The target is the chromosomal replication initiator DnaA C-terminal domain-containing protein.

Target sequence: MCKADIFNEIIQVVSRETEIAPKVILSGSKEAEVVDARYLLVYFLFKEGFYPSQIASLVGKTKRAVNYMLSNFSSRVRCGKMMGIYRERIGNELGKN

Starting nanobody, numbered sequentially along its chain: QLQLVESGGGLVQAGGSMRLSCAASGTIYDYVMGWHRQAPGKQRELVARIFSEFGVYDDSVKGRFTISRDNTKNTVYLQMNSLKVEDTAVYYCAANSHGGSFDDVSEVEYWGQGTQVTVSS

In silico complex, binder last:
């Protein structure tokens, strides 16, 4: 599967599970639920082999910001009740394929 | 080696519209494609980038510019509306397939030769 196909699958699953439209996820919105969706997108892209610099370009962040998000993802999951639920649902959905 | 050839530039009055095209010599499906611009006396700066069907824009052009791609023609487009004198620049098509940052000019893998856009008042 090409990287573009993987990207499309991940963002669509994240969008569906979080109920945030893809273009909103990729926006500069600072709303908590949008930021959470963006963290999930970054996390799953990294798990699927995208490099942080590539992810940064795709989501409109710096490489430093992406690295920060990746390093803080586990903390965000521990502190956010819905983040763990989303991670599990998205992970299960991506694993079916 | 991927080769990029820009076209569509020229002279346009402020408030007008223009569409730039970038024809690639090979398949662009897995590339981050985009446009940078360089105004006289300024550094080259990112304008817009696209991966898959999703475009991301610099704040200075949001709502006015639209990036799109046609993978069957290996071509990327930049539709520029509501043009301002400040948009006057040489516009460069760019492509990355590796992990380098598209925002960092030194990490861009492939460049076109550029096309001049001049916006008159």
């Amino acid at each position: 599967m090409c990287k573009a196909d993987i990207f499309n699958e991940i963002i669509q699953v994240v969008s569906r599970e979080t109920e945030i439209a893809p273009k909103v996820i990729l926006s500069g919105s600072k709303e908590a639920e949008v930021v959470d969706a963006r963290y999930l997108l970054v996390y799953f892209l990294f798990k699927e082999g995208f490099y942080p610099s590539q992810i940064a370009s795709l989501v409109g962040k710096t490489k430093r910001a992406v690295n920060y998000m990746l390093s803080n993802f586990s903390s965000r999951v521990r502190c956010g009740k819905m983040m763990g639920i989303y991670r599990e649902r998205i992970g299960n959905e991506l694993g079916k394929n | 080696q991927l080769q990029l050839v820009e076209s569509g530039g020229g002279l346009v009055q402020a408030g007008g519209s223009m569409r730039l095209s970038c024809a690639a010599s090979g398949t662009i499906y897995d590339y981050v494609m985009g446009w940078h611009r360089q105004a006289p006396g300024k550094q080259r700066e990112l304008v817009a980038r696209i991966f898959s069907e999703f475009g991301v824009y610099d704040d200075s052009v949001k709502g006015r510019f639209t990036i799109s791609r046609d993978n069957t023609k290996n071509t990327v487009y930049l539709q520029m509306n509501s043009l301002k004198v400040e948009d006057t620049a040489v516009y460069y098509c760019a492509a990355n397939s590796h992990g380098g940052s598209f925002d960092d000019v030194s990490e861009v893998e492939y460049w076109g030769q550029g096309t001049q856009v001049t916006v008159s008042s």

Every structure and binding outcome described here is computed rather than measured.

Problem: Would F51N hurt how the binder sticks to the target?

Solution: Yes, it is predicted to hurt. The binder's Phe51, in CDR2, trades its ring for a small polar amide. Neither version docks reliably, so contacts cannot explain the result. The starting design remains the reference, the best design so far.

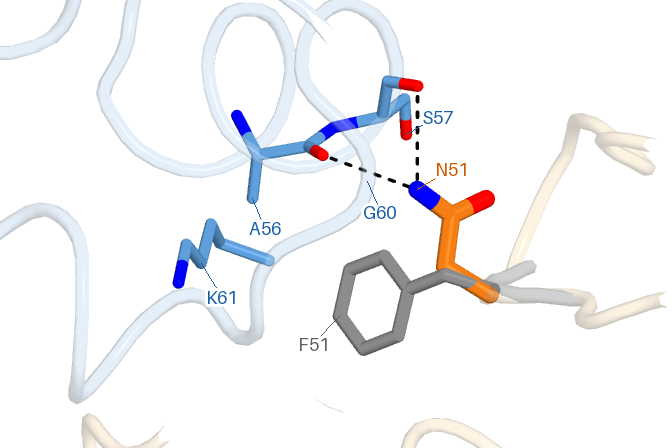
F51N near target Ser57 and Lys61, with the old binder overlaid on the new pose (old side chain gray, new orange, target residues blue). Each close-up shows one of several predicted models, with close polar atoms joined by dashes; only those that persist from model to model count as bonds in the text.

Problem: Does F51T+S52L reduce the binder's hold on the target?

Solution: Yes, the predicted hold is reduced. CDR2 loses the same ring and gains a bulkier neighbor, but its placement is too uncertain to show why this matters. Neither mutation is kept.

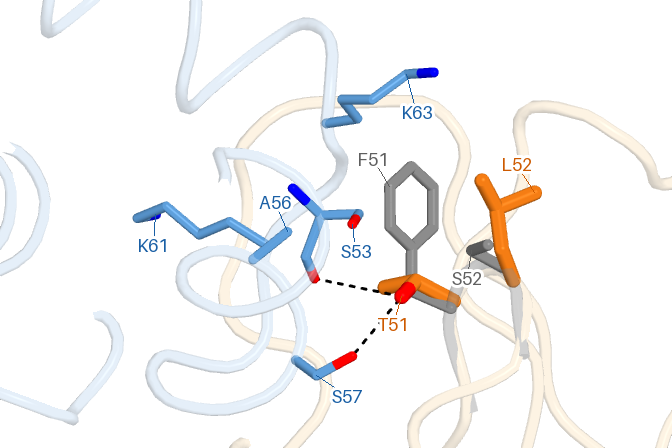
F51T+S52L near target Ser53, Ser57 and Lys61, with the old binder overlaid on the new pose.

Problem: With D30E, does the binder become less sticky?

Solution: Yes, it is modelled as less sticky. This CDR1 side chain keeps its charge and grows by one carbon. Again, there are no trustworthy contacts to interpret, and Asp30 stays.

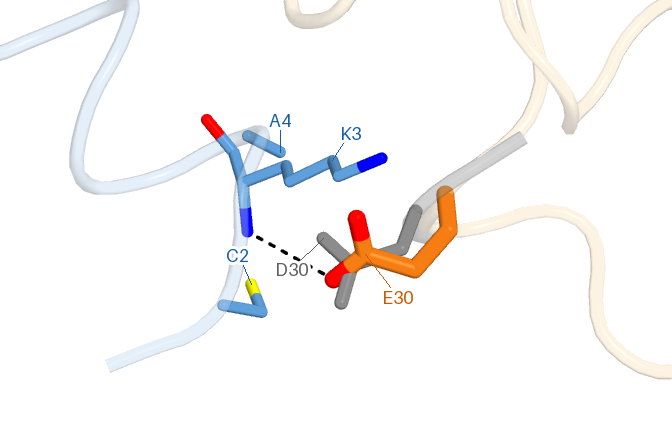
D30E beside target Cys2, Lys3 and Ala4.

Problem: Does F54Y give the target a stronger partner than the reference?

Solution: Yes, a stronger partner is predicted, and a well-defined complex now appears. In CDR2, Tyr54 rests against target Phe7, Ile11, Pro22 and Leu26 and hydrogen-bonds to Gln12. Tyrosine plausibly suits this patch because its ring covers nonpolar surface while its hydroxyl can reach a polar neighbor. This variant becomes the reference.

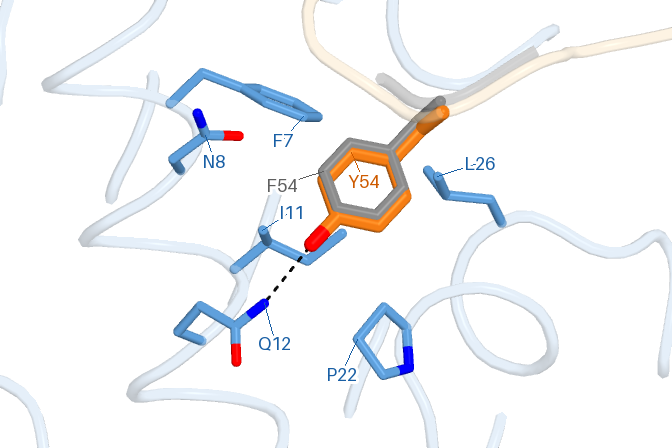
F54Y among target Phe7, Ile11, Gln12, Pro22 and Leu26.

Problem: Would V32L hurt binding?

Solution: No, it is expected to help. In CDR1, Val32 only grazes target Leu58, while Leu32 brushes both Ser57 and Leu58. The extra nonpolar reach may help close a gap, although contact remains light. Leu32 is carried forward.

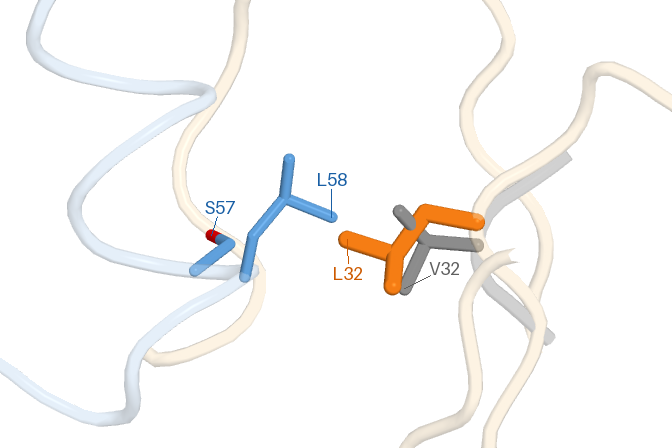
V32L beside target Ser57 and Leu58.

Problem: Does S52Y loosen the binder's hold?

Solution: Yes, the computed hold is far weaker. The binder's small Ser52 lies just within reach of target Ala4, Phe7 and Asn8, and with tyrosine there the binder has no dependable placement. A large ring probably lacks room against this helix. Ser52 stays.

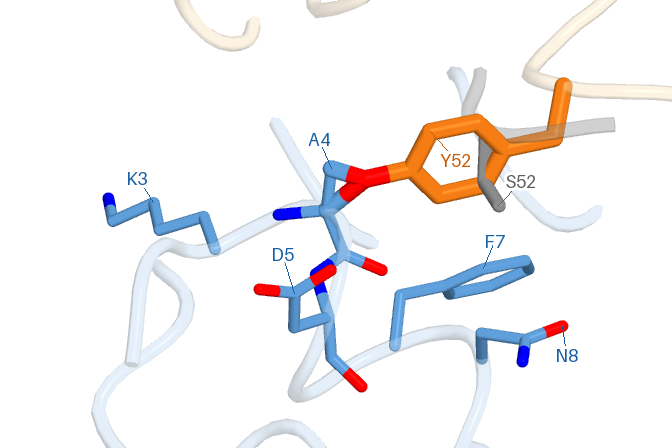
S52Y beside target Ala4, Phe7 and Asn8.

Problem: With F51Y+F102L, does the binder become less sticky?

Solution: Yes, it is predicted to be far less sticky. In the reference, Phe51 sits against target Lys3, Ala4, Phe7 and Leu58, and Phe102 in CDR3 makes a backbone hydrogen bond to target Ser57. The variant docks unconvincingly, so neither mutation can be singled out. Both are dropped.

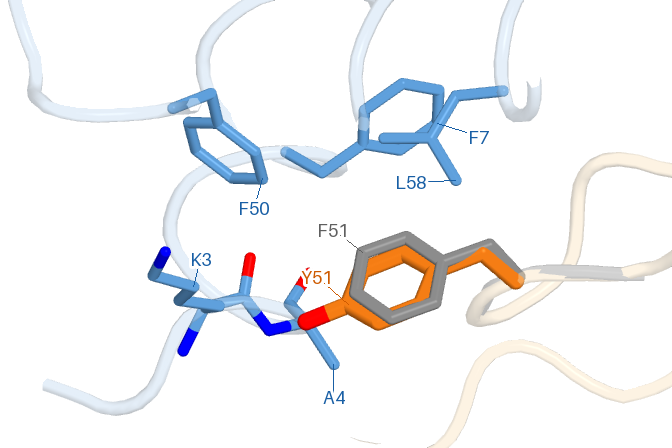
F51Y near target Ala4, Phe7 and Leu58, with the variant overlaid on the earlier pose.

Problem: Does D30N+L32W make the binder a stronger partner?

Solution: No, a much weaker one is predicted. The binder's Asp30 contacts target Cys2 and Lys3 and hydrogen-bonds to the backbone of Lys3 and Ala4, while Leu32 skims Ser57 and Leu58. The variant has no clear binding position. Removing a negative charge from the start of a helix, where it is generally favorable, could be costly, as could tryptophan's bulk. The reference stands.

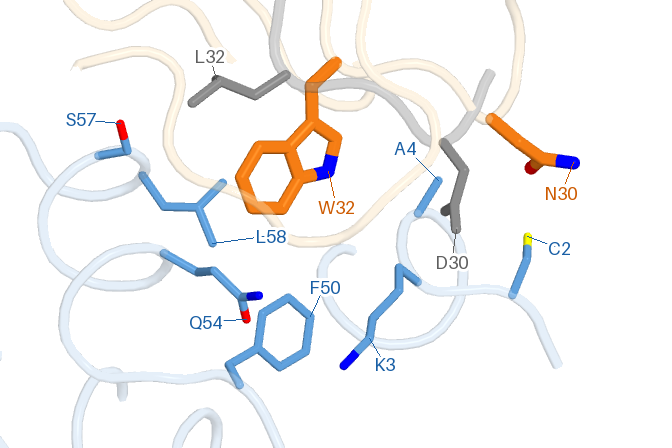
D30N+L32W near target Cys2, Lys3, Ala4, Ser57 and Leu58.

Problem: Would L32I+G100P hurt how the binder sticks?

Solution: No, the prediction is that it helps. Ile32 turns a glancing touch into real packing against target Leu58. In CDR3, Pro100 gives up glycine's faint contacts with target Ser53 and Ser57. Meanwhile, binder Asp103 gains packing and hydrogen bonds with Ser57, and binder Arg49 loses its contact there. Isoleucine may fit better and proline may stiffen the loop, but this trial cannot separate them. Both enter the reference.

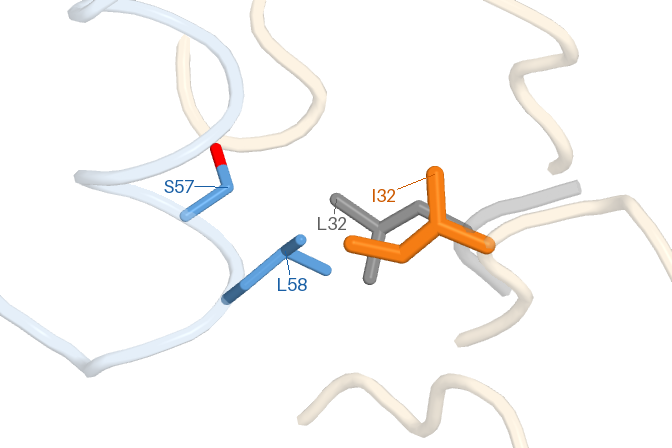
L32I beside target Ser57 and Leu58.

Problem: On this new reference, does F51Y+F102L reduce the hold?

Solution: Yes, the predicted hold drops sharply. Tyr51 keeps phenylalanine's contacts and adds a hydrogen bond to the backbone of target Ala4. However, Leu102 merely grazes target Ser57, losing the backbone hydrogen bond, and binder Asp103 loses its bonds and packing there too. This suggests that CDR3 loosens, though the mutations are not tested apart. Neither is kept.

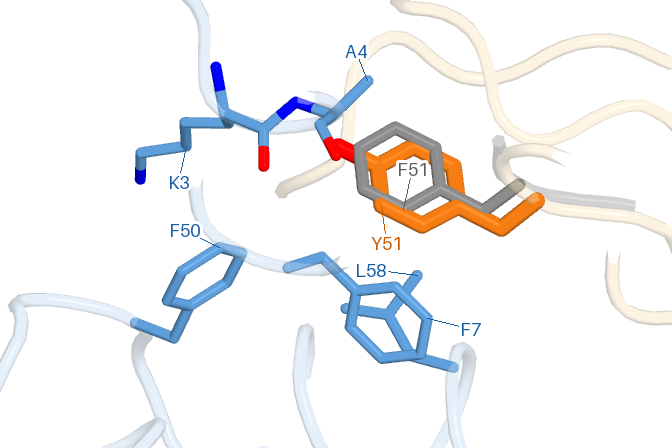
F51Y among target Lys3, Ala4, Phe7 and Leu58.

Problem: With I32L, does the binder become less sticky?

Solution: Yes, it is modelled as less sticky. Leu32 contacts target Ser57 as well as Leu58, and binder Ser52 gains a hydrogen bond to target Asn8. Yet the binder loses Tyr54's bond to Asn8, Val56's packing against Leu26 and Asp103's backbone bond to Ser57. Isoleucine's branching near the backbone seems to seat the whole interface better, and Ile32 stays.

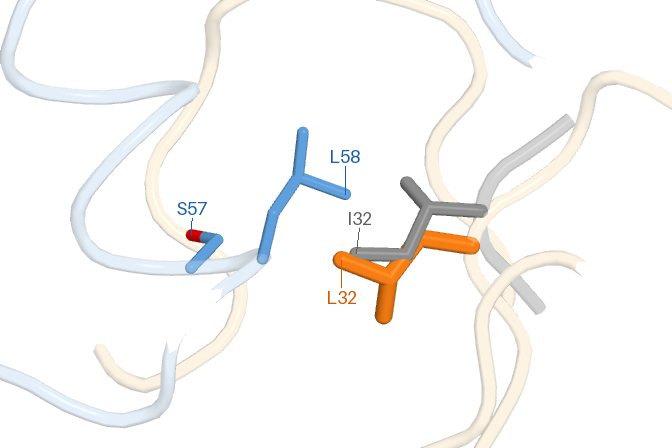
I32L beside target Ser57 and Leu58.

Problem: Does F51Y+S52V give the target a stronger partner?

Solution: No, a roughly equivalent one is predicted. Tyr51 bonds to the backbone of target Ala4 but leaves Lys3. Val52 packs against target Ala4 and Asn8, which serine only brushed, and binder Tyr54 also gains packing against Asn8. In CDR1, Tyr29 loses its packing against target Asp5, and Asp30 loses its bond to the Lys3 backbone. Gains and losses may cancel, and the reference is unchanged.

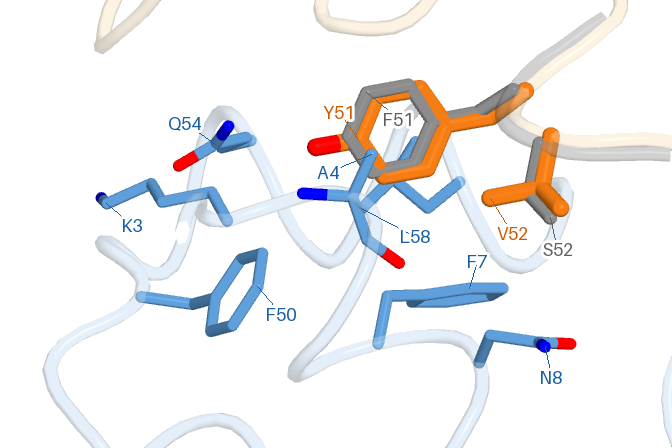
F51Y+S52V near target Ala4, Phe7, Asn8 and Leu58.

Problem: Would H98L+D103R hurt binding?

Solution: No, it is expected to help. In CDR3, His98 meets only target Lys3, whereas Leu98 also reaches Phe50, Gln54 and Leu58, a partly nonpolar surface that should suit leucine. Arg103 has no lasting contact, so aspartate's bonds to target Ser57 disappear, as does Phe102's, and binder Phe51 leaves Lys3. In exchange, the backbone of binder Gly99 bonds to Ser57, Arg49 bonds to the target's Leu58 backbone, and Tyr54 packs against Asn8. The broader packing may contribute, but neither mutation is isolated. Both are carried forward.

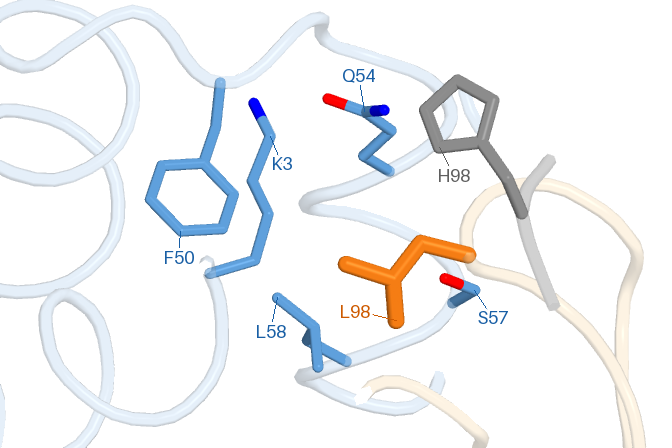
H98L near target Lys3, Phe50, Gln54 and Leu58, with the old binder overlaid on the new pose.

Problem: Does Y29F+L98Q reduce the binder's hold?

Solution: Yes, the computed hold is greatly reduced, and no reliable complex emerges. In the reference, Tyr29 lies against target Cys2, Ala4 and Asp5 and hydrogen-bonds to Asp5. Phenylalanine lacks its hydroxyl, while glutamine puts a polar amide where Leu98 meets target Phe50 and Leu58. Either could be responsible, and both are dropped.

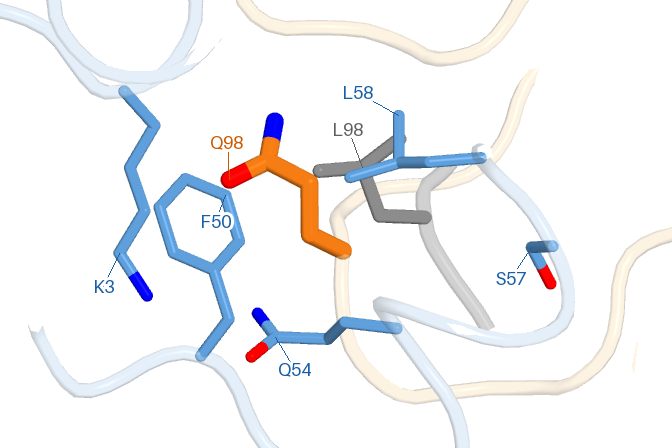
L98Q near target Lys3, Phe50, Gln54 and Leu58.

Problem: With F51Y+R103D, does the binder become less sticky?

Solution: No, it is predicted to become stickier. Tyr51 preserves the packing against target Ala4, Phe7 and Leu58 and adds a bond to the Ala4 backbone. The restored Asp103 just reaches target Gly60, where arginine made no steady contact. Binder Ile32 gains packing against Leu58, while Asp30 loses its packing against target Lys3. The new bond may help, but earlier pairs containing F51Y bring no gain, so the surrounding sequence or R103D probably matters. This variant becomes the reference.

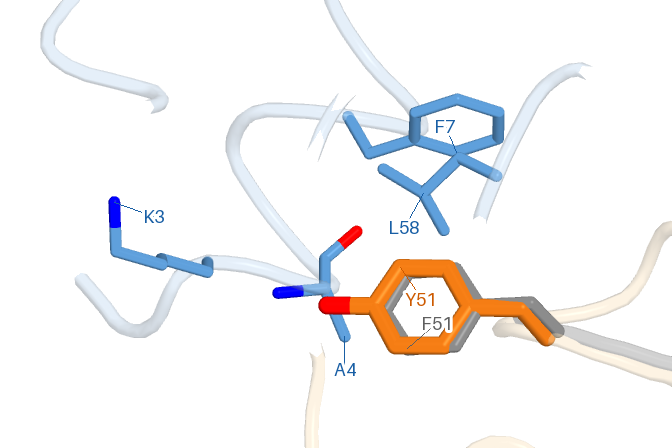
F51Y among target Lys3, Ala4, Phe7 and Leu58.

Problem: Does Y51R+D103E make the binder a stronger partner?

Solution: No, a far weaker one is predicted, with no settled position on the target. A flexible, charged arginine replaces the ring lying against target Ala4, Phe7 and Leu58. That looks more disruptive than lengthening Asp103, which hardly meets the target, but this is an inference. The reference stands.

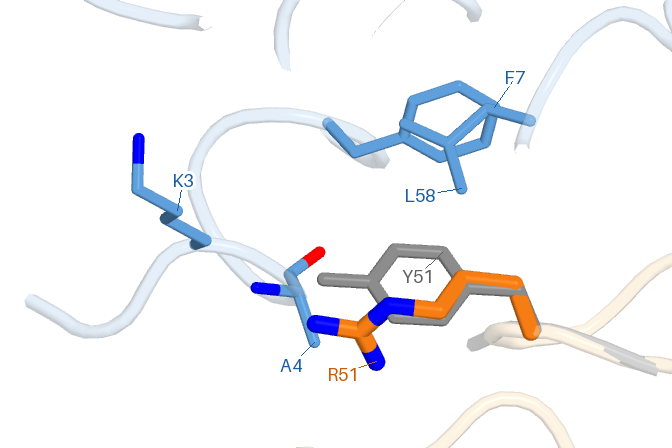
Y51R near target Ala4, Phe7 and Leu58, with the variant overlaid on the earlier pose.

Problem: Would D30E+Y51R hurt how the binder sticks?

Solution: Yes, it is predicted to hurt badly, and docking is again uncertain. Besides removing Tyr51's ring, this pair lengthens Asp30, which touches target Cys2 and bonds to the Ala4 backbone. D30E alone is unfavorable in the starting design, so both mutations may contribute. Neither is kept.

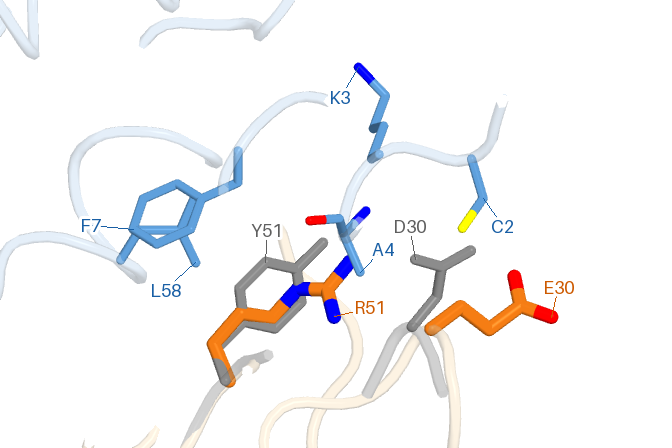
D30E+Y51R near target Cys2, Ala4, Phe7 and Leu58, with the variant overlaid on the earlier pose.

The best design overall carries V32I+F51Y+F54Y+H98L+G100P. It has a confidently modelled interface and is predicted to bind far better than the start.

Final sequence: QLQLVESGGGLVQAGGSMRLSCAASGTIYDYIMGWHRQAPGKQRELVARIYSEYGVYDDSVKGRFTISRDNTKNTVYLQMNSLKVEDTAVYYCAANSLGPSFDDVSEVEYWGQGTQVTVSS

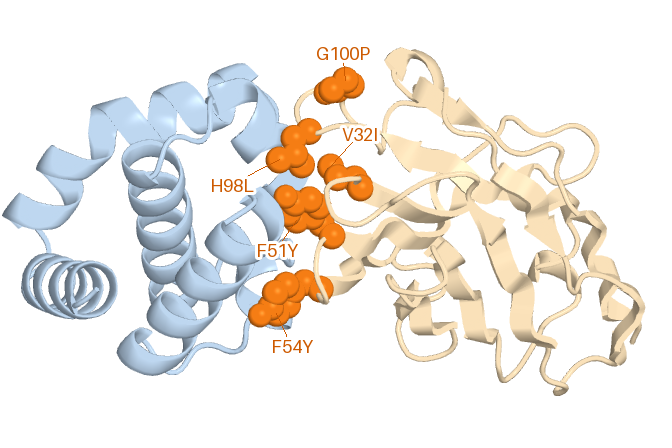
The final complex, with the target pale blue, the binder pale orange and side chains that differ from the start as orange spheres.

Against this target, the predictions favor nonpolar packing edged with hydrogen bonds. In CDR2, they favor Tyr54, which covers target Phe7, Ile11, Pro22 and Leu26 and bonds to Asn8 and Gln12, and an aromatic ring at position 51 against target Ala4, Phe7 and Leu58. Binder Val56 adds packing against Leu26, and Arg49 bonds to the Leu58 backbone.

Around target Leu58, the favored design places medium-sized hydrophobic side chains: isoleucine at 32, in preference to leucine, and leucine at 98, with the neighboring Gly99 backbone bonding to target Ser57. It also keeps Tyr29 and the short, acidic Asp30 at the start of the target's first helix.

The predictions argue against glutamate at binder position 30, a bulky ring at 52, and small polar residues or arginine at 51. F102L, D30N+L32W and Y29F+L98Q also look risky, although these, like Y51R, are judged only in pairs.